# Shaping a nanobody against a YbjN domain-containing protein

The target, a YbjN domain-containing protein from Caulobacteraceae: MDTSQTDETVLLSNDPLDVVEHVLTAENLPFDRTEDGDLAFSLAGDWKDYELWFAWRPEGDTLQLCLSMDQSVPRERRTAAHELIAAINPRVWLGHFELWEDGEIIFRHGMALMTGEQPSLAQAAAMIDVAVEAGDRFYPAFDFMLRGAKSPQEAIAACMFETVGEA

The starting nanobody: EVQLVESGGGLVQPGGSLRLSCAASGFKLNGNRNIGWVRRAPGKGEELVAYIKLGDGDTDYADSVKGRFTISADISKNTAYLQMNSLRVEDTAVYYCAKLGILLPTTVAHWGQGTLVTVSS

Here is the predicted structure of the unmutated complex.
């Protein structure tokens, strides 16, 4: 028996995105594989539908999840957006927000996986939940800054002071 | 910031009824959100007694309360409810409203403050 065929089959059967597909299928969520091999789907959040995609690159040892806020920052507001992101990210326990070169606000969250490892179904679901929760928590701040033409300080203050209860 | 404020707890006799309310702020009760009720009796762990998937309205209940408790939500008031009927002494607990995971509806993302329900003669 040719061990190279067995090794190739084992590597293909260990694609972490297969686990993500099972999670999405179980929840009746449609998804697509992009040309680059990413797994793309949409999920409704508190404020809007988010576009999400998983990327797996074996040489990178990381399963990545990205969530687009579908908010494009005009060039004149990008310094303010970076300042807001810098204020928000210390309040994010897993993952972070970025401003991409095209002006899109993206949340990114990753899991380190060695070659041949897969996440559990619960771990894959948790990655999605973390991203959507982060998007939902901070979408109003980004929206307030961009649509309300407010400073980063005003945007995060409005978001942080809407809570009632224990501090 | 997410806040969940419970009300409606109190002292009730066995066989009685109570209706708990949970006013949510910092997020909307819509879309794929899951909200539920967790209880903790003295000396016991946490029990998820009921939850509702707001996206399709599906509900689920712990066996211990099935047929006696009904969870519901009023999206226009951003409020969830737990109707507790045919109460028993073993239902005595602190009841917490909980914002639950989207894909993991048995995982608590945010806890309320709790409201005490005491069932005794």

The site is mostly helical. Target residues Val23, Leu29, Leu121, Ala122, Ala125, Ala126 and Ile128 offer nonpolar surface, while Glu27, Asp129, Glu133, Asp136 and the loop residue Asp46 supply negative charge. The nanobody meets them mainly through its CDR1 and CDR3 loops. Numbering runs sequentially along each chain and follows no antibody scheme. All structures and outcomes here are computed, and no experiment supports them.

## CDR3 and the helical face

What does leucine in place of Gly101 in CDR3 do? The modelled interaction gets stronger, and this candidate becomes the running best. Glycine only grazes target Asp129, whereas leucine rests against Ala125, Ala126 and Asp129. Small alanines plausibly leave room for a larger nonpolar partner. The pose also shifts: binder Leu103 gains target Val23 and Leu29, while binder Lys99 loses its salt bridge to target Asp46.

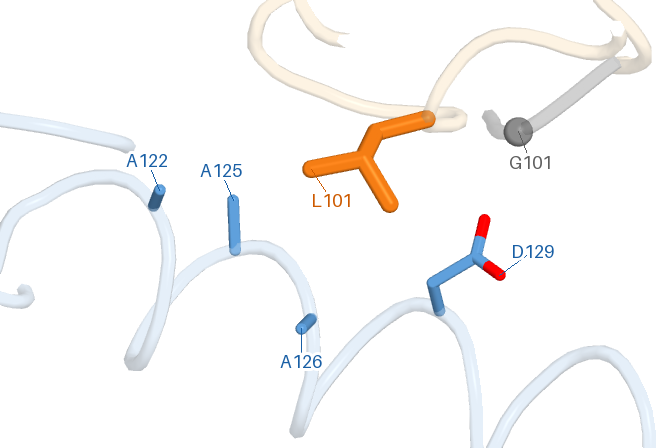
Leucine (orange) in place of Gly101 (gray), with target Ala122, Ala125, Ala126 and Asp129 in blue. In every panel, a dashed line is a polar contact in that particular model; the description keeps to bonds found in a majority of the models.

## CDR1 and the acidic patch

Does tyrosine in place of Lys28 matter? The prediction hardly moves, so the running best stands. Lysine brushes target Trp47, and tyrosine brushes Asp46 and Glu162. The ring apparently finds little surface to cover.

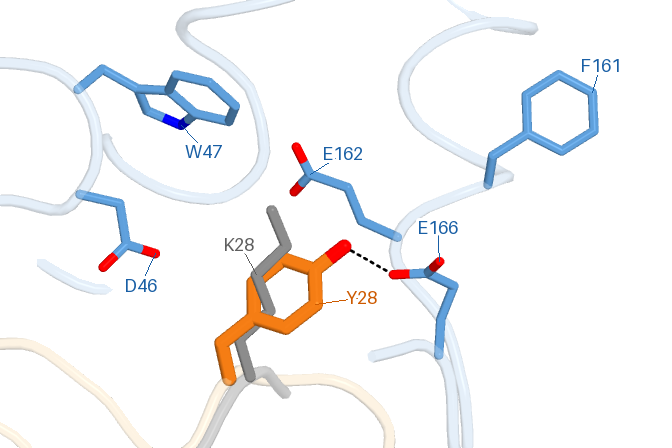
Tyrosine in place of Lys28, with target Asp46, Trp47 and Glu162.

How about tyrosine in place of Arg33? Predicted stability is about the same, and arginine stays. Its salt bridges to target Asp46, Glu133 and Asp136 give way to contact with Val132 and a hydrogen bond to Asp136. These, with a new hydrogen bond from binder His110 to target Glu133, may offset the lost charge pairing.

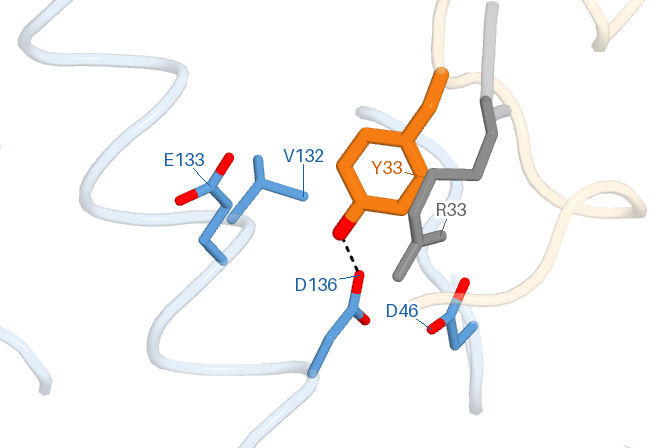
Tyrosine in place of Arg33, with target Asp46, Val132, Glu133 and Asp136.

## The CDR3 tip and the CDR1 flank

What follows from threonine in place of Leu104 together with serine in place of Thr107? The pair is predicted to destabilize the complex and is dropped. Leu104 covers target Leu121 and Ala125 and makes a backbone hydrogen bond to Glu27; threonine instead bonds to Asp129 in a shifted pose. Serine loses a faint touch on target Ala122. Lost nonpolar contact may be the cost, though neither swap is tested alone.

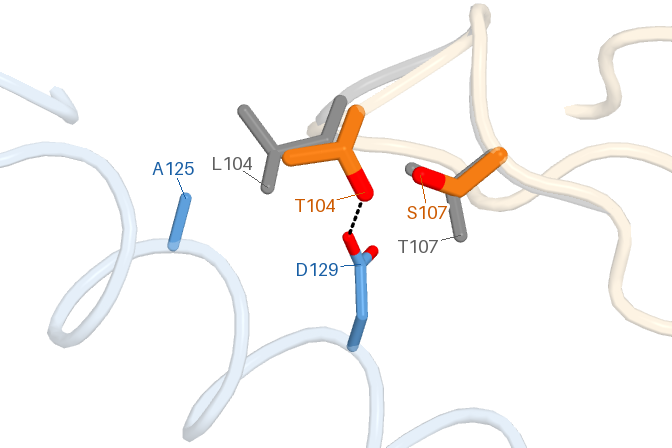
Threonine in place of Leu104 and serine in place of Thr107, with target Ala125 and Asp129 and the old binder laid onto the new pose.

And alanine in place of Lys28, back in CDR1? The modelled interaction holds level, leaving the running best as it is. A glancing contact with target Trp47 disappears and nothing steady replaces it. As with tyrosine, this side chain seems to matter little.

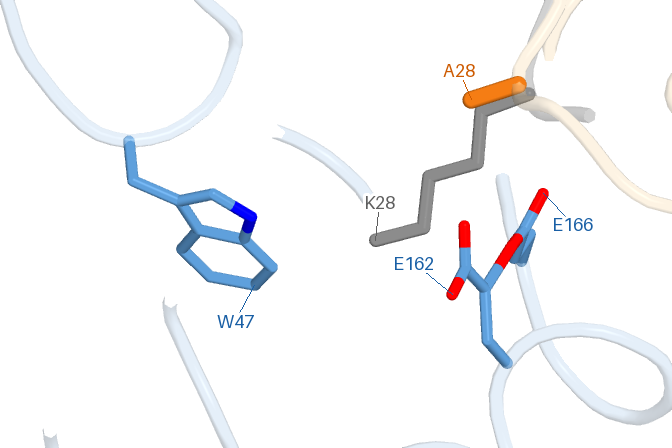
Alanine in place of Lys28, with target Trp47, Glu162 and Glu166.

What happens with histidine in place of Leu103 in CDR3? The modelled interaction gets far weaker, and leucine stays. Leucine nestles among target Val23, Glu27, Leu29 and Ile128, a largely nonpolar patch that probably suits a polar ring poorly. The candidate cannot be placed reliably, so its own contacts are unknown.

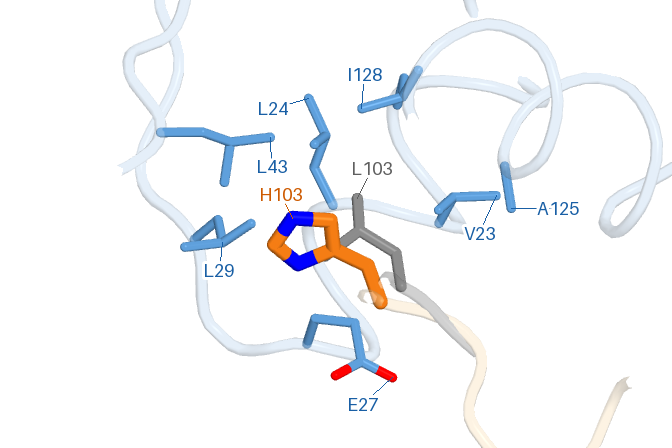
Histidine in place of Leu103, laid onto the earlier pose, with target Val23, Glu27, Leu29 and Ile128.

Next door, what does arginine in place of Leu104 bring? No clear change is predicted, and the swap is not kept. Arginine gives up target Glu27 and Leu121 but lies against Ala122 and Ala125, perhaps using its carbon stem much as leucine would. Binder Lys28 and His110 also gain hydrogen bonds, which may compensate.

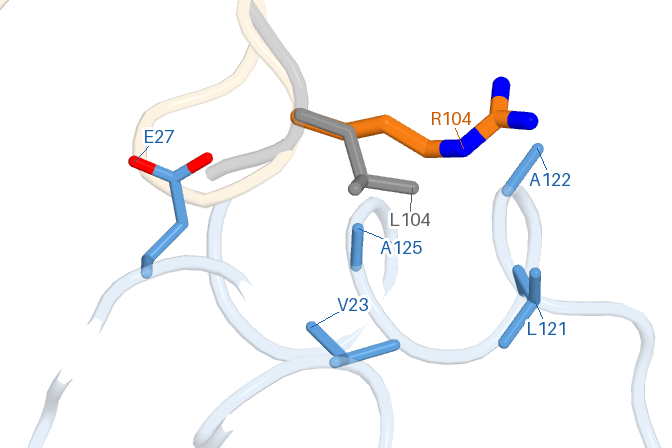
Arginine in place of Leu104, with target Glu27, Leu121, Ala122 and Ala125.

How does glutamate in place of Asn32 in CDR1 fare alongside methionine in place of Leu104? Together they weaken the modelled interaction, so the candidate is set aside. Glutamate keeps asparagine's hydrogen bond to the backbone of target Ala44. Methionine covers target Leu121, Ala122 and Ala125, without the backbone bond to Glu27. These contacts do not explain the loss, although adding negative charge near an acidic surface could.

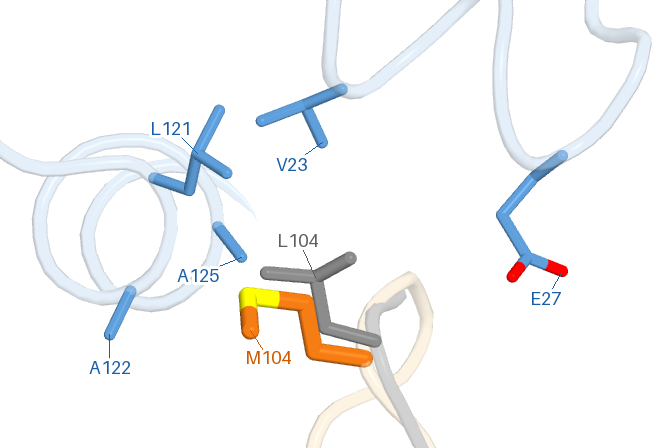
Methionine in place of Leu104, with target Glu27, Leu121, Ala122 and Ala125.

What about lysine in place of Pro105 in CDR3? It is predicted to destabilize the complex, and proline remains. Both residues only skim target Glu27, but Lys53 in the binder's CDR2 loses its salt bridge to that glutamate. Proline may hold the loop in a useful shape, or the added positive charge may disturb Lys53.

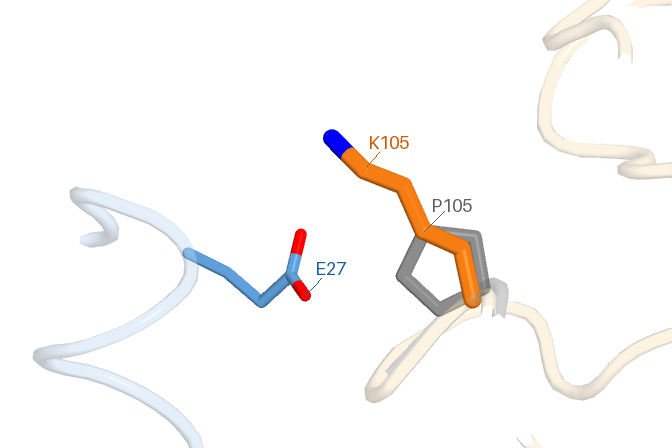
Lysine in place of Pro105, with target Glu27.

## Both loops along the acidic helix

What if methionine in place of Leu104 comes with methionine in place of Ala109, also in CDR3? The modelled interaction gets stronger, and both swaps enter the running best. Met104 again adds target Ala122 and gives up the bond to Glu27. Where Ala109 has no lasting contact, Met109 reaches target Asp129, Val130 and Glu133, whose carbon atoms can support a flexible nonpolar chain. Binder Ile102 also gains target Leu43. The added surface is a plausible cause, but the credit belongs to the pair.

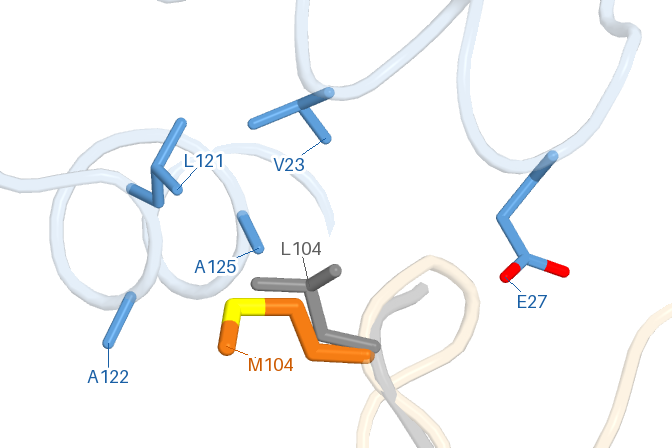
Methionine in place of Leu104, with target Val23, Glu27, Leu121, Ala122 and Ala125.

How does histidine in place of Arg33 in CDR1 compare? The complex is predicted to be less stable, so arginine is retained. Arginine bonds to the backbone of target Ala44 and forms salt bridges with Asp46 and Asp136; histidine bonds to Glu133 as the pose shifts. Since uncharged tyrosine is tolerated in an earlier candidate and still reaches target Asp136, histidine's shorter reach may be the problem.

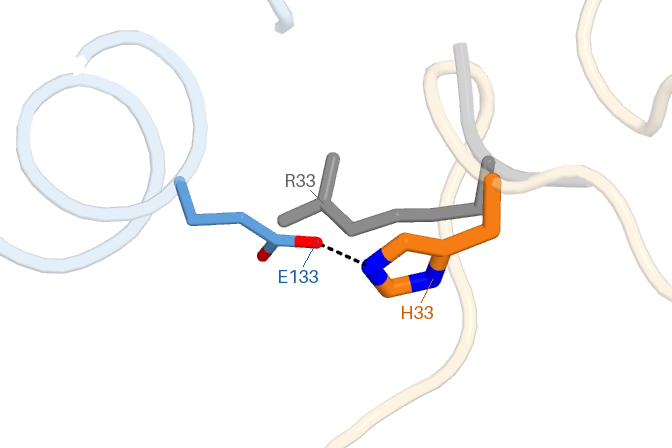
Histidine in place of Arg33, with target Glu133 and the old binder laid onto the new pose.

What comes of aspartate in place of Met109? The modelled interaction gets weaker, and methionine stays. Contact with target Asp129, Val130 and Glu133 is exchanged for a negative charge close to both acids, making repulsion a likely cause. The pose moves, and binder Arg33 loses its salt bridge to target Asp46.

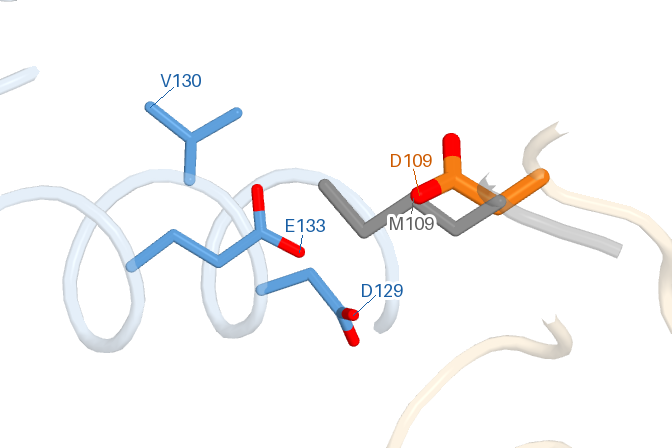
Aspartate in place of Met109, with target Asp129, Val130 and Glu133.

What does glycine in place of Leu101, the starting residue restored, do now? It is predicted to destabilize the complex greatly and is not adopted. Leucine's cover of target Ala125, Ala126 and Asp129 shrinks to a light touch on Asp129, and the pose shifts. Leucine appears to help seat the whole interface.

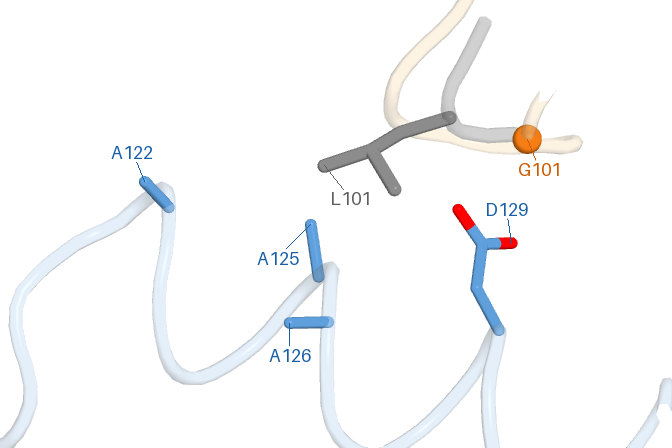
Glycine in place of Leu101, with target Ala122, Ala125, Ala126 and Asp129.

And glutamate in place of Leu101? The modelled interaction is far weaker, so leucine remains. No dependable pose emerges to inspect. In leucine's spot, a carboxylate would face target Ala125, Ala126 and Asp129, which suggests that the position needs nonpolar character as well as size.

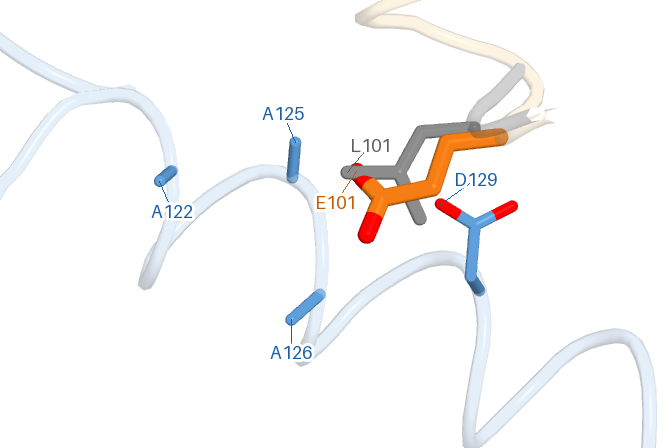
Glutamate in place of Leu101, with target Ala122, Ala125, Ala126 and Asp129.

Does proline in place of Val108 in CDR3 change anything? It is predicted to stabilize the complex and joins the running best. Neither residue touches the target consistently, so contacts offer no explanation. Proline restricts the backbone and might favor the loop's bound shape.

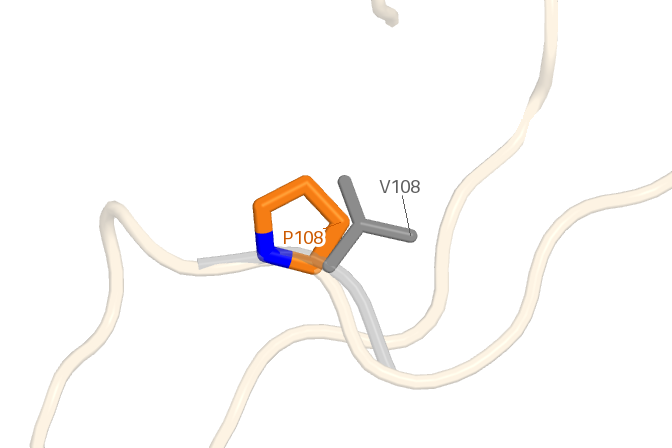
Proline in place of Val108, with no target residue near enough to draw.

With Pro108 present, how does histidine in place of Arg33 fare? Again the modelled interaction gets weaker, and arginine is kept. Its links to target Ala44, Asp46 and Asp136 are replaced by a hydrogen bond and contact with Glu133. In the shifted pose, binder Asn30 and Asn32 bond to target Asp46 and Asp136 respectively, apparently without making up the loss.

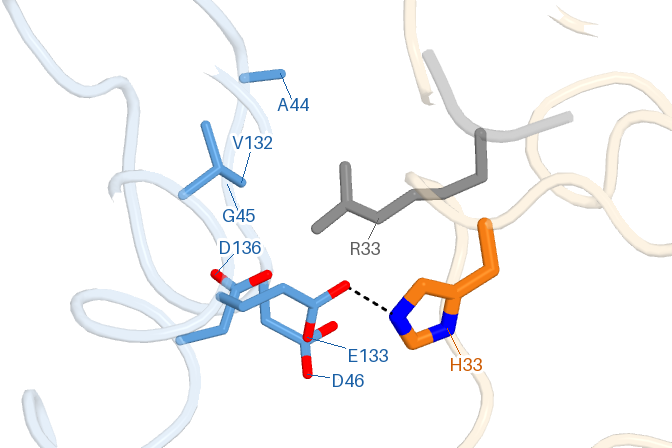
Histidine in place of Arg33, with target Ala44, Asp46, Glu133 and Asp136.

## The whole interface

The best design carries Leu101, Met104, Pro108 and Met109. Its modelled interaction is far stronger than that of the starting nanobody, with moderate confidence in the predicted interface.

Its sequence: EVQLVESGGGLVQPGGSLRLSCAASGFKLNGNRNIGWVRRAPGKGEELVAYIKLGDGDTDYADSVKGRFTISADISKNTAYLQMNSLRVEDTAVYYCAKLLILMPTTPMHWGQGTLVTVSS

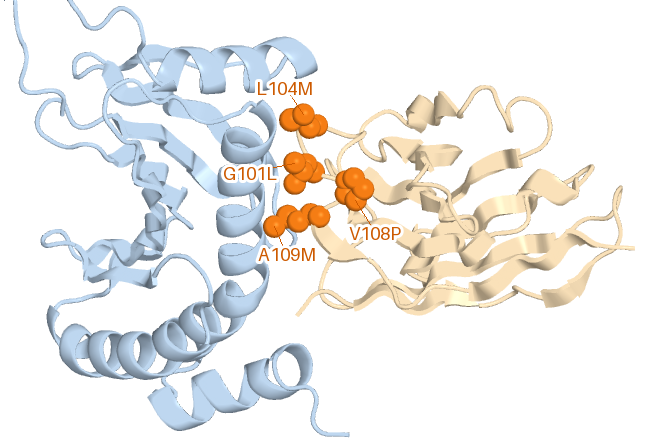
The final complex, with the target pale blue, the binder pale orange and side chains that differ from the start as orange spheres.

What does this target want from a binder? The predictions favor a nonpolar CDR3 laid along its helices. The clearest cases are Leu101 over target Ala125 and Ala126, and Leu103 against target Val23 and Leu29. Between them, Ile102 makes a backbone hydrogen bond to target Asp129. Side chains with ample carbon surface suit binder position 104, and methionines at 104 and 109 are favored as a pair. Prolines are preferred at 105 and 108, possibly for loop shape.

Around this core, binder Arg33, Lys53, Lys99 and His110 meet the target's acids. Position 33 seems to need a side chain that can reach and bond to target Asp136, while binder position 28 tolerates both swaps tried. The predictions argue against glycine at 101, histidine at 33 or 103, and acidic residues at 101, 109 and perhaps 32.